An arginine stands in a surface loop of MobA, the molybdenum cofactor guanylyltransferase of Neptuniibacter, with an aspartate on one side and a leucine on the other. The binder facing it is a nanobody. Every effect on binding described here, like every structure, comes from computation and not from a bench measurement.

Target sequence, possibly a single domain: MSSTLALSEIRIAAVVLAGGQGLRMGNLDKGLVCFDGEPMISWTLKCLDPSIEKILINCNRNFDLYQDYGYELVQDELDDFQGPLAGIYAAMAKLDTKYTHLLVLPCDTPLIDQKLLERLVSAVSGDRLAIHVLQTNEQPQFLHAVIPMVYQHNLLQWLSGGERAVYKWYKSLPLKYVEVPAVFNKTLKNINAKDDLA

Starting nanobody: QVQLQESGGGLVQPGGSLRLSCAASGSISSIKYMGWYRQAPGKQREPVAISQLDGSPLYAEPVKGRFTISRDNAQNKVYLQMNSLKPEDTAVYYCWLHLLADNSVSWGQGTQVTVSS

The predicted pose of the binder on its target:
């Protein structure tokens, strides 16, 4: 059951993080680097369940190209690139107050599987105040996560204190891992360097 | 600008009940979230129960089915009914308010809850 009726007290929006500098790819905009003939972000966007009512793309450049996907864009609110938490906060600050949770996805796992995302989202009902993070083979995938929107101000305070590490912020809050079978290791492969494209 | 006053803490035996109360006063605009956090000795402050903008509650997993958040809009109060209390519920409980208009957060000074035989 993927309808909003099954999640009447839980309303999930999504953000796809495409705001990184792409340093390991020669400062290319990772979301727009082609994988299997299409920009990487397009594979992630195709994987999102149609029942997710709101999808944001976090990007800090190439706005015209990202706009063509038809989703609302959100830029980091800070002037420099301060890592994924800045993009997550920007999404939280942009979203309507009716949304209770934010699904976070990176743009560099183009093999991502919709069933995997469904498992992550479904876990939220078991503990609605926890951050849920995918984990394969006991290895957390920190940018495949669902974050309660109630932590928006907590994240702002964290960023104002100068810390940028995603893992450290998550560990300061209720945190649960959603373990998935090792067969999904391939579907969570990051494309981070040009040799990963071969 | 917003003041939060908690009451109702105390010492109770395991299996007992307490009702926490929080009165909000001052310049109160639309409330995005209101509720309760707690901090046990040696632990980080953690959420317990939060009332969302539409009034729907969120509960932390360890308190589901035992704690109930409610509010009295006429008196600007929020309550936490805590039943079937356990020693691990021992903590300072803080009232917490998140205003919509300016994204500000206010905390109460906290009230001690001790569950001990």
């Amino acid at each position: 059951m993927s309808s909003t009726l099954a999640l009447s007290e839980i309303r999930i929006a999504a953000v796809v993080l495409a705001g990184g500098q792409g340093l390991r790819m020669g400062n290319l905009d990772k979301g727009l680097v082609c994988f299997d003939g299409e920009p990487m972000i397009s594979w992630t966007l195709k994987c999102l369940d149609p029942s997710i009512e709101k999808i944001l793309i976090n990007c800090n450049r190439n706005f015209d190209l990202y706009q063509d996907y038809g989703y609302e864009l959100v830029q980091d609110e800070l002037d420099d690139f301060q890592g994924p938490l800045a993009g997550i906060y920007a999404a939280m600050a942009k979203l309507d107050t009716k949304y209770t949770h934010l699904l976070v996805l990176p743009c560099d796992t183009p093999l991502i599987d919709q069933k995997l995302l469904e498992r992550l989202v479904s876990a939220v009902s078991g503990d609605r105040l926890a951050i849920h993070v995918l984990q394969t083979n006991e290895q957390p995938q920190f940018l495949h996560a669902v974050i309660p929107m109630v932590y928006q101000h907590n994240l702002l305070q964290w960023l104002s204190g100068g810390e940028r590490a995603v893992y450290k912020w998550y560990k300061s809050l209720p945190l649960k891992y959603v373990e998935v079978p090792a067969v999904f290791n391939k579907t969570l492969k990051n494309i981070n360097a040009k040799d990963d494209l071969a | 600008q917003v003041q939060l006053q908690e009451s109702g803490g105390g010492l109770v035996q395991p299996g007992g009940s307490l009702r926490l109360s929080c009165a909000a006063s001052g310049s109160i605009s639309s409330i995005k979230y209101m509720g309760w956090y707690r901090q046990a000795p040696g632990k980080q402050r953690e959420p317990v129960a939060i009332s969302q903008l539409d009034g729907s509650p969120l509960y932390a997993e360890p308190v589901k089915g035992r704690f109930t958040i409610s509010r009295d809009n006429a008196q600007n109060k929020v309550y936490l009914q805590m039943n079937s209390l356990k020693p691990e519920d021992t903590a300072v409980y803080y009232c917490w308010l998140h205003l919509l208009a300016d994204n500000s957060v206010s905390w109460g000074q906290g009230t001690q809850v001790t569950v001990s035989s």

Residues are numbered sequentially along each chain, not by an antibody scheme. The arginine is target Arg128, and binder Leu58 in CDR2 rests against it and its neighbour Leu129. Binder Tyr33 and Ile50 touch target Val150, while framework Pro47 lies on target Leu129, Tyr151 and Pro174. Each step mutates the parent, the best design so far.

For the Y33L + P57V + L58F variant, predicted affinity falls steeply relative to the parent. No reliable pose emerges. In the parent, CDR1 Tyr33 meets target Val150, CDR2 Leu58 meets target Arg128 and Leu129, and Pro57 has no stable partner. Two packing side chains and a backbone restraint change together, so the blame cannot be divided.

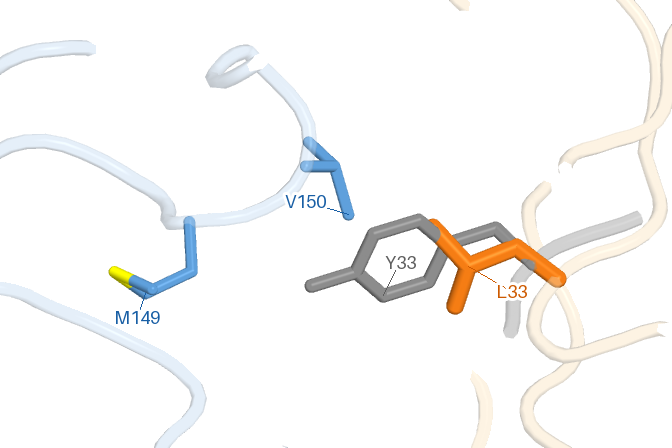
Y33L, laid onto the parent's pose by target Met149 and Val150, with the old side chain gray, the new one orange and target residues blue. Throughout, dashed lines are the polar contacts of just the one model drawn; some don't hold up in repeat predictions, and the text doesn't count them.

Once L58P is introduced, the nanobody is expected to be a much weaker binder. It no longer docks convincingly. Proline has neither leucine's reach toward target Arg128 and Leu129 nor a backbone NH, so it may spoil both the packing and the local shape of CDR2.

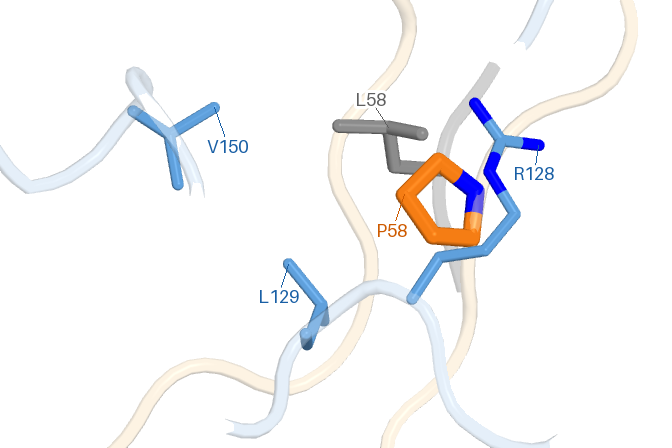
L58P with target Arg128, Leu129 and Val150.

The model suggests that Q52L leaves affinity higher than before. In CDR2, Gln52 only grazes target Thr100, and Leu52 grazes both Thr100 and Val150. A nonpolar side chain plausibly suits these methyl-bearing neighbours better than an amide, though such light contact explains little. Q52L is carried forward.

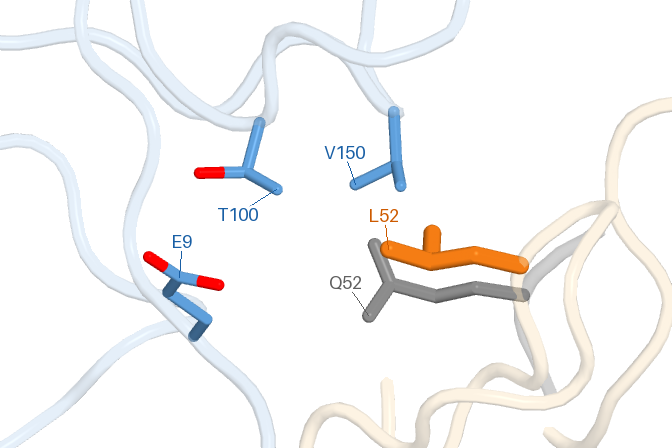
Q52L with target Glu9, Thr100 and Val150.

When introduced into this binder, L53V + L58F + V105R is predicted to impair binding severely. The complex has no dependable pose. Binder Leu53 had only brushed target Thr97, but the other mutations put a ring in place of Leu58 and a long, charged chain where CDR3 Val105 sat against target His153. Either could be disruptive.

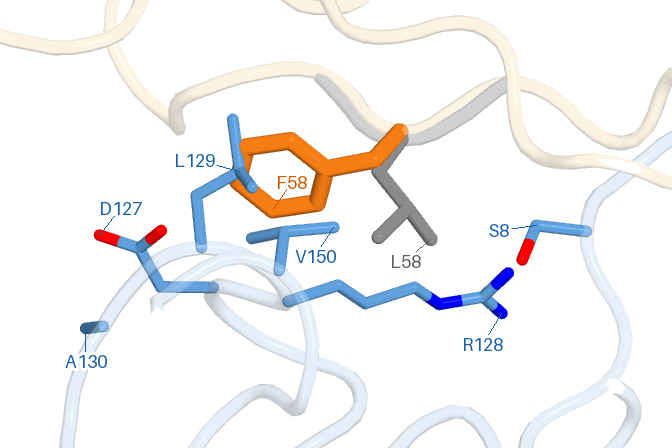
L58F, laid onto the parent's pose among target Ser8, Asp127, Arg128, Leu129, Ala130 and Val150.

For the Y59E variant, computed affinity rises. CDR2 position 59 skims target Asp127, Arg128 and Leu129 with either side chain. Elsewhere, binder Tyr33 gains packing on target Met149, and binder Lys64 no longer sits close to the like charge of target Arg128. The benefit may therefore be indirect, through better seating and charge balance. Y59E joins the parent.

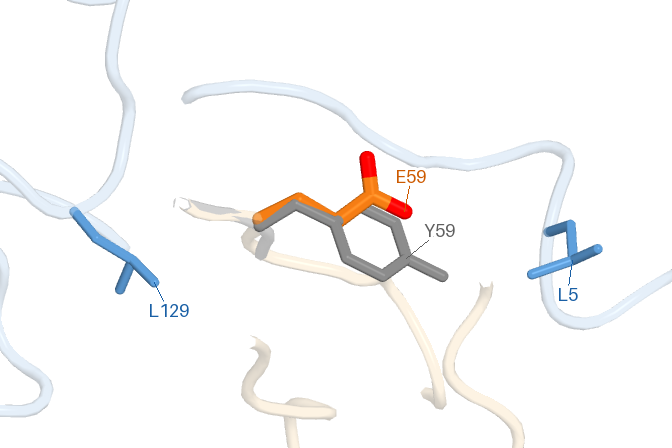
Y59E with target Leu5 and Leu129.

Once P57S + L58W + H98S is introduced, the modelled binder becomes far weaker. Binder Trp58 keeps target Arg128 and Leu129 and adds Thr100 and His101. However, Ser57 loses the packing and backbone hydrogen bond that Pro57 made with target Ser8, and CDR3 Ser98 loses a faint touch on target His153.

Binder Trp96 gains target Val150, but Lys32, Tyr33 and Pro47 let go of target Gln152, Met149 and Leu129, respectively. The bulky indole may be shifting the whole nanobody, although its effect is not isolated.

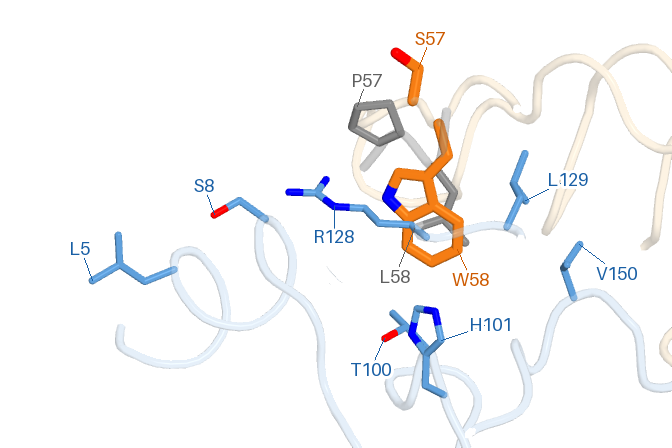
L58W and P57S with target Leu5, Ser8, Thr100, His101, Arg128, Leu129 and Val150.

The model suggests that I50W + L58V + N103H leaves affinity far lower than before. It finds no trustworthy pose. Binder Ile50 grows considerably where it already meets target Val150, Leu58 shortens, and CDR3 Asn103 becomes a ring near target His153. Crowding and lost packing are both possible.

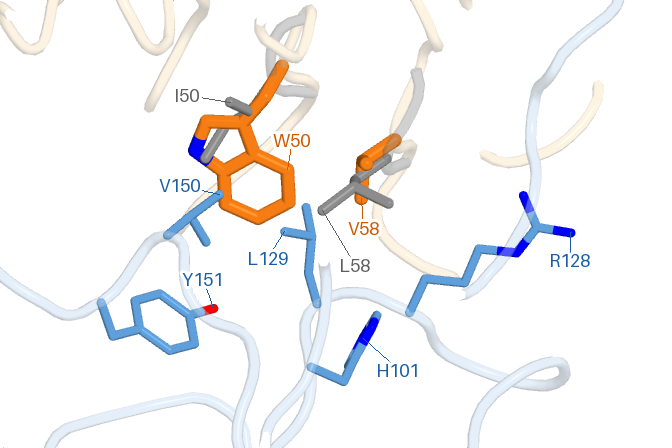
L58V and I50W, laid onto the parent's pose by target His101, Arg128, Leu129, Val150 and Tyr151.

When introduced into this binder, H98Q has essentially no effect on predicted binding. In CDR3, His98 brushes target His153, and Gln98 extends that light touch to Val150 and Gln152. Binder Gln44 gains packing and a backbone hydrogen bond at target Ser172, and Pro57 meets target Glu9, without net benefit. The parent is unchanged.

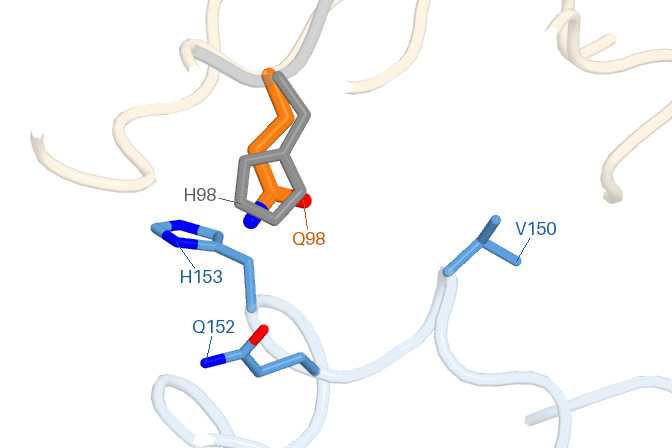
H98Q with target Val150, Gln152 and His153.

For the V105T variant, predicted affinity falls sharply. Binder Thr105 still packs against target His153, as valine did, and even adds a hydrogen bond to it. The contacts do not explain the loss. One possibility is that the hydroxyl costs more to strip of water than its new bond repays.

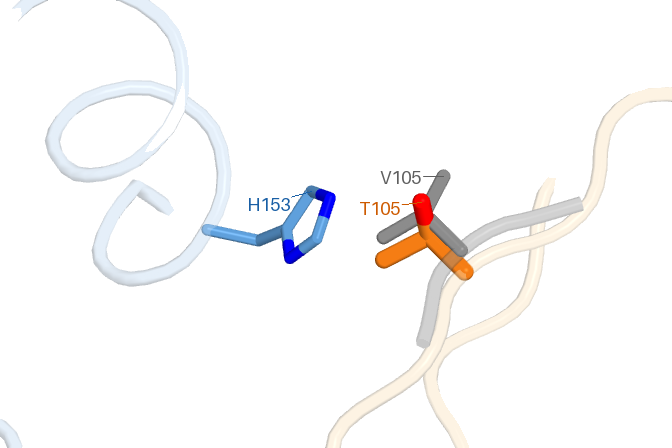
V105T with target His153.

Once N103Y is introduced, the nanobody is computed to bind much more weakly. No convincing pose remains. Binder Asn103 lies at the fringe of target Tyr89, Gln152, His153 and Leu156. There may be no room for a ring here, or CDR3 may need asparagine for its shape. Both readings also fit the earlier variant containing N103H.

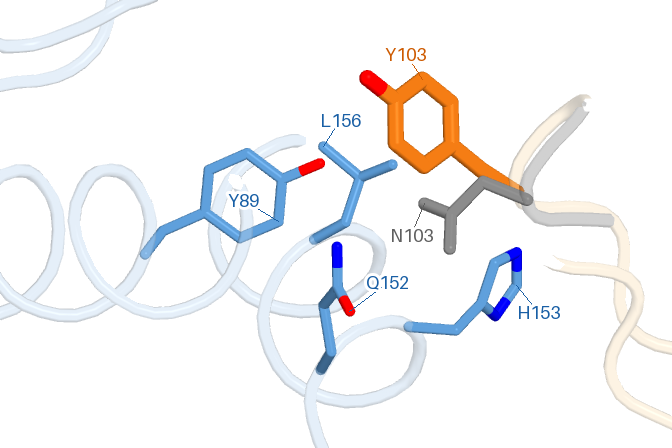
N103Y, laid onto the parent's pose near target Tyr89, Gln152, His153 and Leu156.

The model suggests that D54E + G55N + H98Q leaves affinity higher than before. In CDR2, Asp54 only grazed target Leu7, and Gly55 had no steady partner. The longer Glu54 hydrogen-bonds to target Thr97 and the backbone of target Lys98, and packs on that lysine, despite the like charge of nearby target Asp96. Binder Asn55 bonds to the same backbone and rests on target Thr100.

Binder Ser56, Pro57 and Leu58 also gain contacts with target Glu9, Arg128 and Val150, respectively, while Tyr33 releases target Met149 and Leu52 eases off target Thr100. Binder Gln98 again makes only light contact. Since H98Q alone was neutral, the CDR2 pair probably supplies the gain, in unknown shares. All three mutations are carried forward.

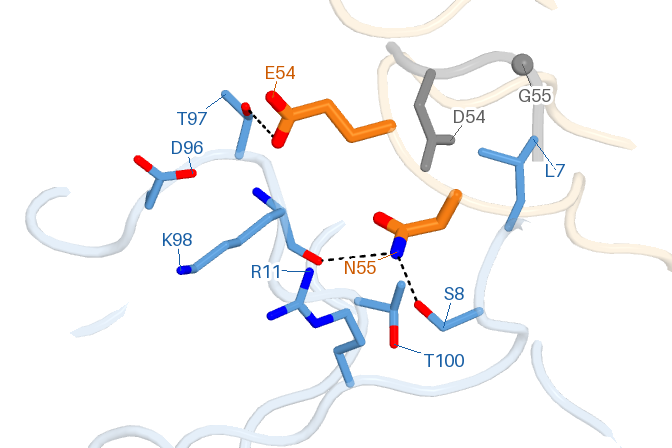
D54E and G55N with target Leu7, Ser8, Arg11, Asp96, Thr97, Lys98 and Thr100.

When introduced into this binder, I50T + L52I + E54V is expected to impair binding badly. The pose becomes uncertain. Binder Thr50 brings a hydroxyl to the nonpolar contact with target Val150, Ile52 moves a branch closer to the backbone, and Val54 cannot make glutamate's side-chain hydrogen bonds. Any of these could contribute.

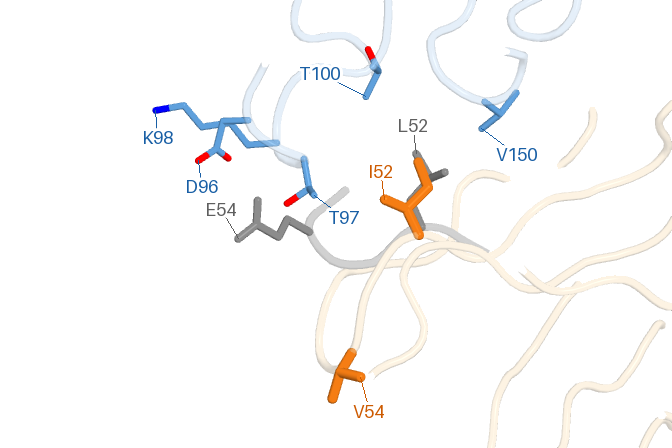
E54V and L52I, laid onto the parent's pose by target Asp96, Thr97, Lys98, Thr100 and Val150.

For the S56T variant, modelled affinity stays about level. Binder Thr56 keeps the packing on target Glu9 but drops the hydrogen bonds that Ser56 made with target Leu7, Ser8 and Arg128. Binder Glu54 loses its bonds to target Thr97 and Lys98, along with its unfavorable approach to Asp96.

In exchange, binder Tyr33, Ile50 and Leu52 pack on target Met149, Leu129 and Thr100, respectively. Packing seems to offset the lost polar contacts, and the parent keeps Ser56.

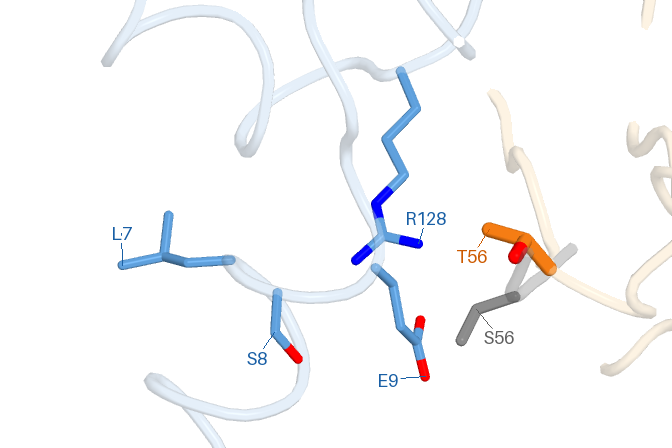
S56T with target Leu7, Ser8, Glu9 and Arg128.

Once K32L + Y33E + E59W is introduced, the predicted binder is far weaker. It settles into no clear pose. In CDR1, Leu32 cannot reproduce the hydrogen bond from Lys32 to target Gln152, and Glu33 offers a charge to nonpolar target Val150. Binder Trp59 also replaces the acid near target Arg128. The three effects cannot be separated.

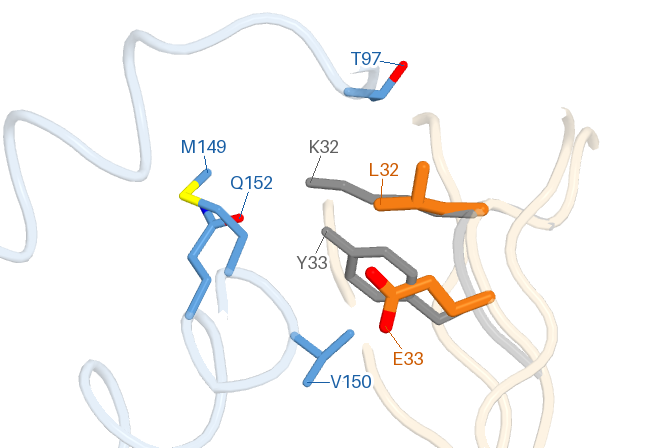
Y33E and K32L, laid onto the parent's pose by target Thr97, Met149, Val150 and Gln152.

The model suggests that L58Y leaves affinity much lower than before. Binder Tyr58 retains target Arg128 and Leu129, reaches His101 and bonds to the backbone of Glu9, but gives up Val150. Binder Glu54 loses its bonds to target Thr97 and Lys98. Those bonds also vanished with S56T at no net cost, so the ring's fit is the likelier problem.

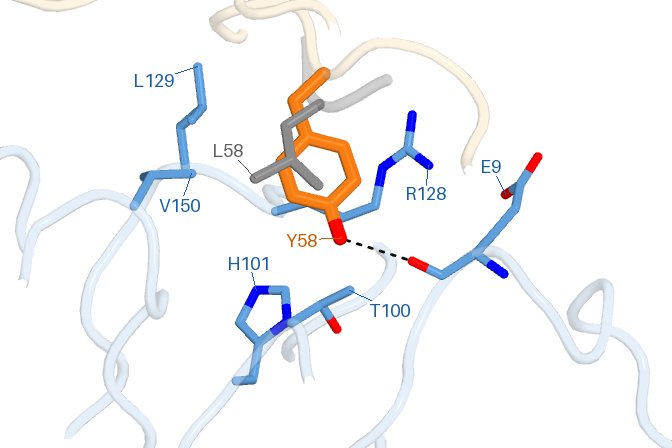
L58Y with target Glu9, Thr100, His101, Arg128, Leu129 and Val150.

When introduced into this binder, L52V + L58V + E59D greatly impairs computed binding. No pose is well supported. Each CDR2 side chain keeps its character but loses a carbon. Positions 52 and 59 made only glancing contact, so lost reach from position 58 to target Arg128, Leu129 and Val150 is a reasonable but unproven suspect.

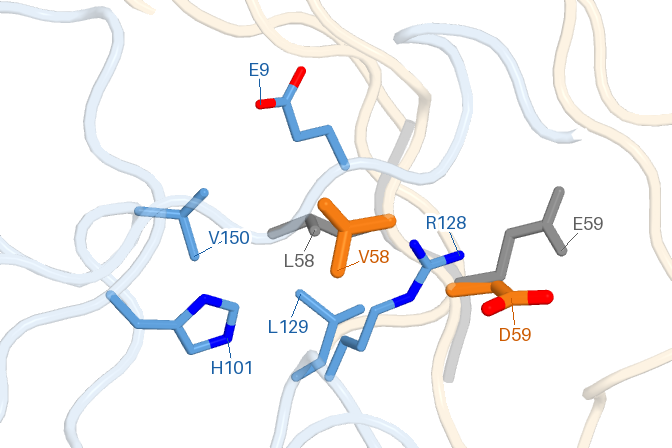
L58V and E59D, laid onto the parent's pose by target Glu9, His101, Arg128, Leu129 and Val150.

For the Y33F variant, predicted affinity falls, though less drastically. Binder Phe33 keeps target Val150 and adds Met149, so the contacts do not account for the drop. The missing hydroxyl may help with solvation or with positioning CDR1.

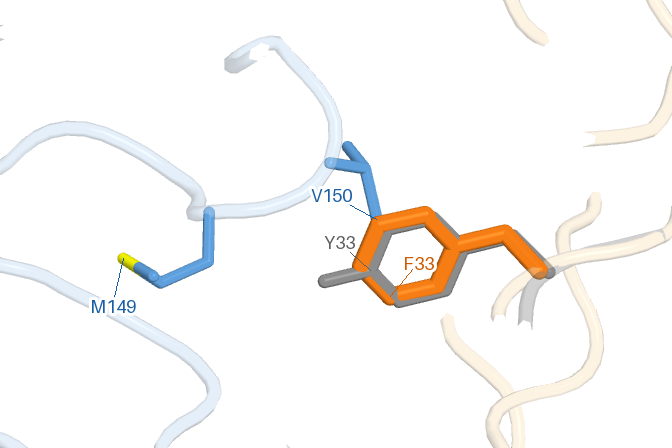
Y33F with target Met149 and Val150.

The best design overall carries Q52L + D54E + G55N + Y59E + H98Q. Its modelled interface is confident, and it is predicted to bind far better than the starting nanobody.

Final sequence: QVQLQESGGGLVQPGGSLRLSCAASGSISSIKYMGWYRQAPGKQREPVAISLLENSPLEAEPVKGRFTISRDNAQNKVYLQMNSLKPEDTAVYYCWLQLLADNSVSWGQGTQVTVSS

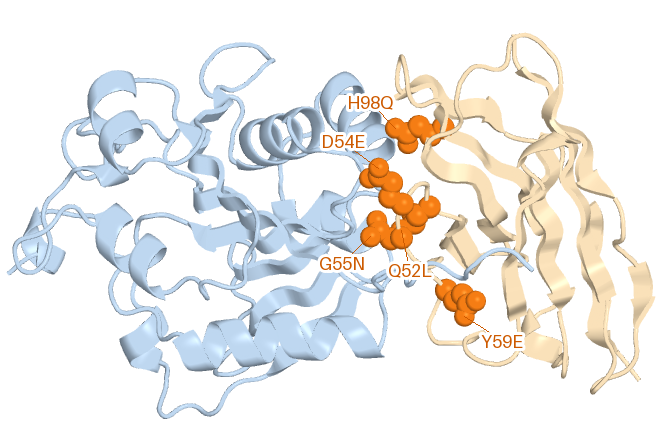
The whole final complex, with the target pale blue, the binder pale orange and side chains that differ from the start as orange spheres.

For this target, the predictions favor a closely fitted nonpolar centre. Binder Leu58 lies across target Arg128, Leu129 and Val150, and every variant replacing it, whether with something smaller or aromatic, fares far worse, although only proline and tyrosine are tried alone. Binder Tyr33, hydroxyl included, and Ile50 also cover target Val150, with Leu52 at the margin. Framework Pro47 sits on target Leu129, Tyr151 and Pro174, but is never varied.

Around that centre, the predictions favor polar side chains with some reach. Binder Glu54 and Asn55 together engage target Thr97, Lys98 and Thr100, Lys32 bonds to target Gln152, and glutamate is preferred to tyrosine at binder position 59. Binder position 56 accepts serine or threonine, and position 98 histidine or glutamine. Beside target His153, the preference is for nonpolar Val105 and compact Asn103.

The predictions argue against rings at binder positions 58 and 103, proline at 58 and a hydroxyl at 105. They also discourage chasing extra contacts, since V105T and L58Y each gain a hydrogen bond and still lose much of their predicted affinity.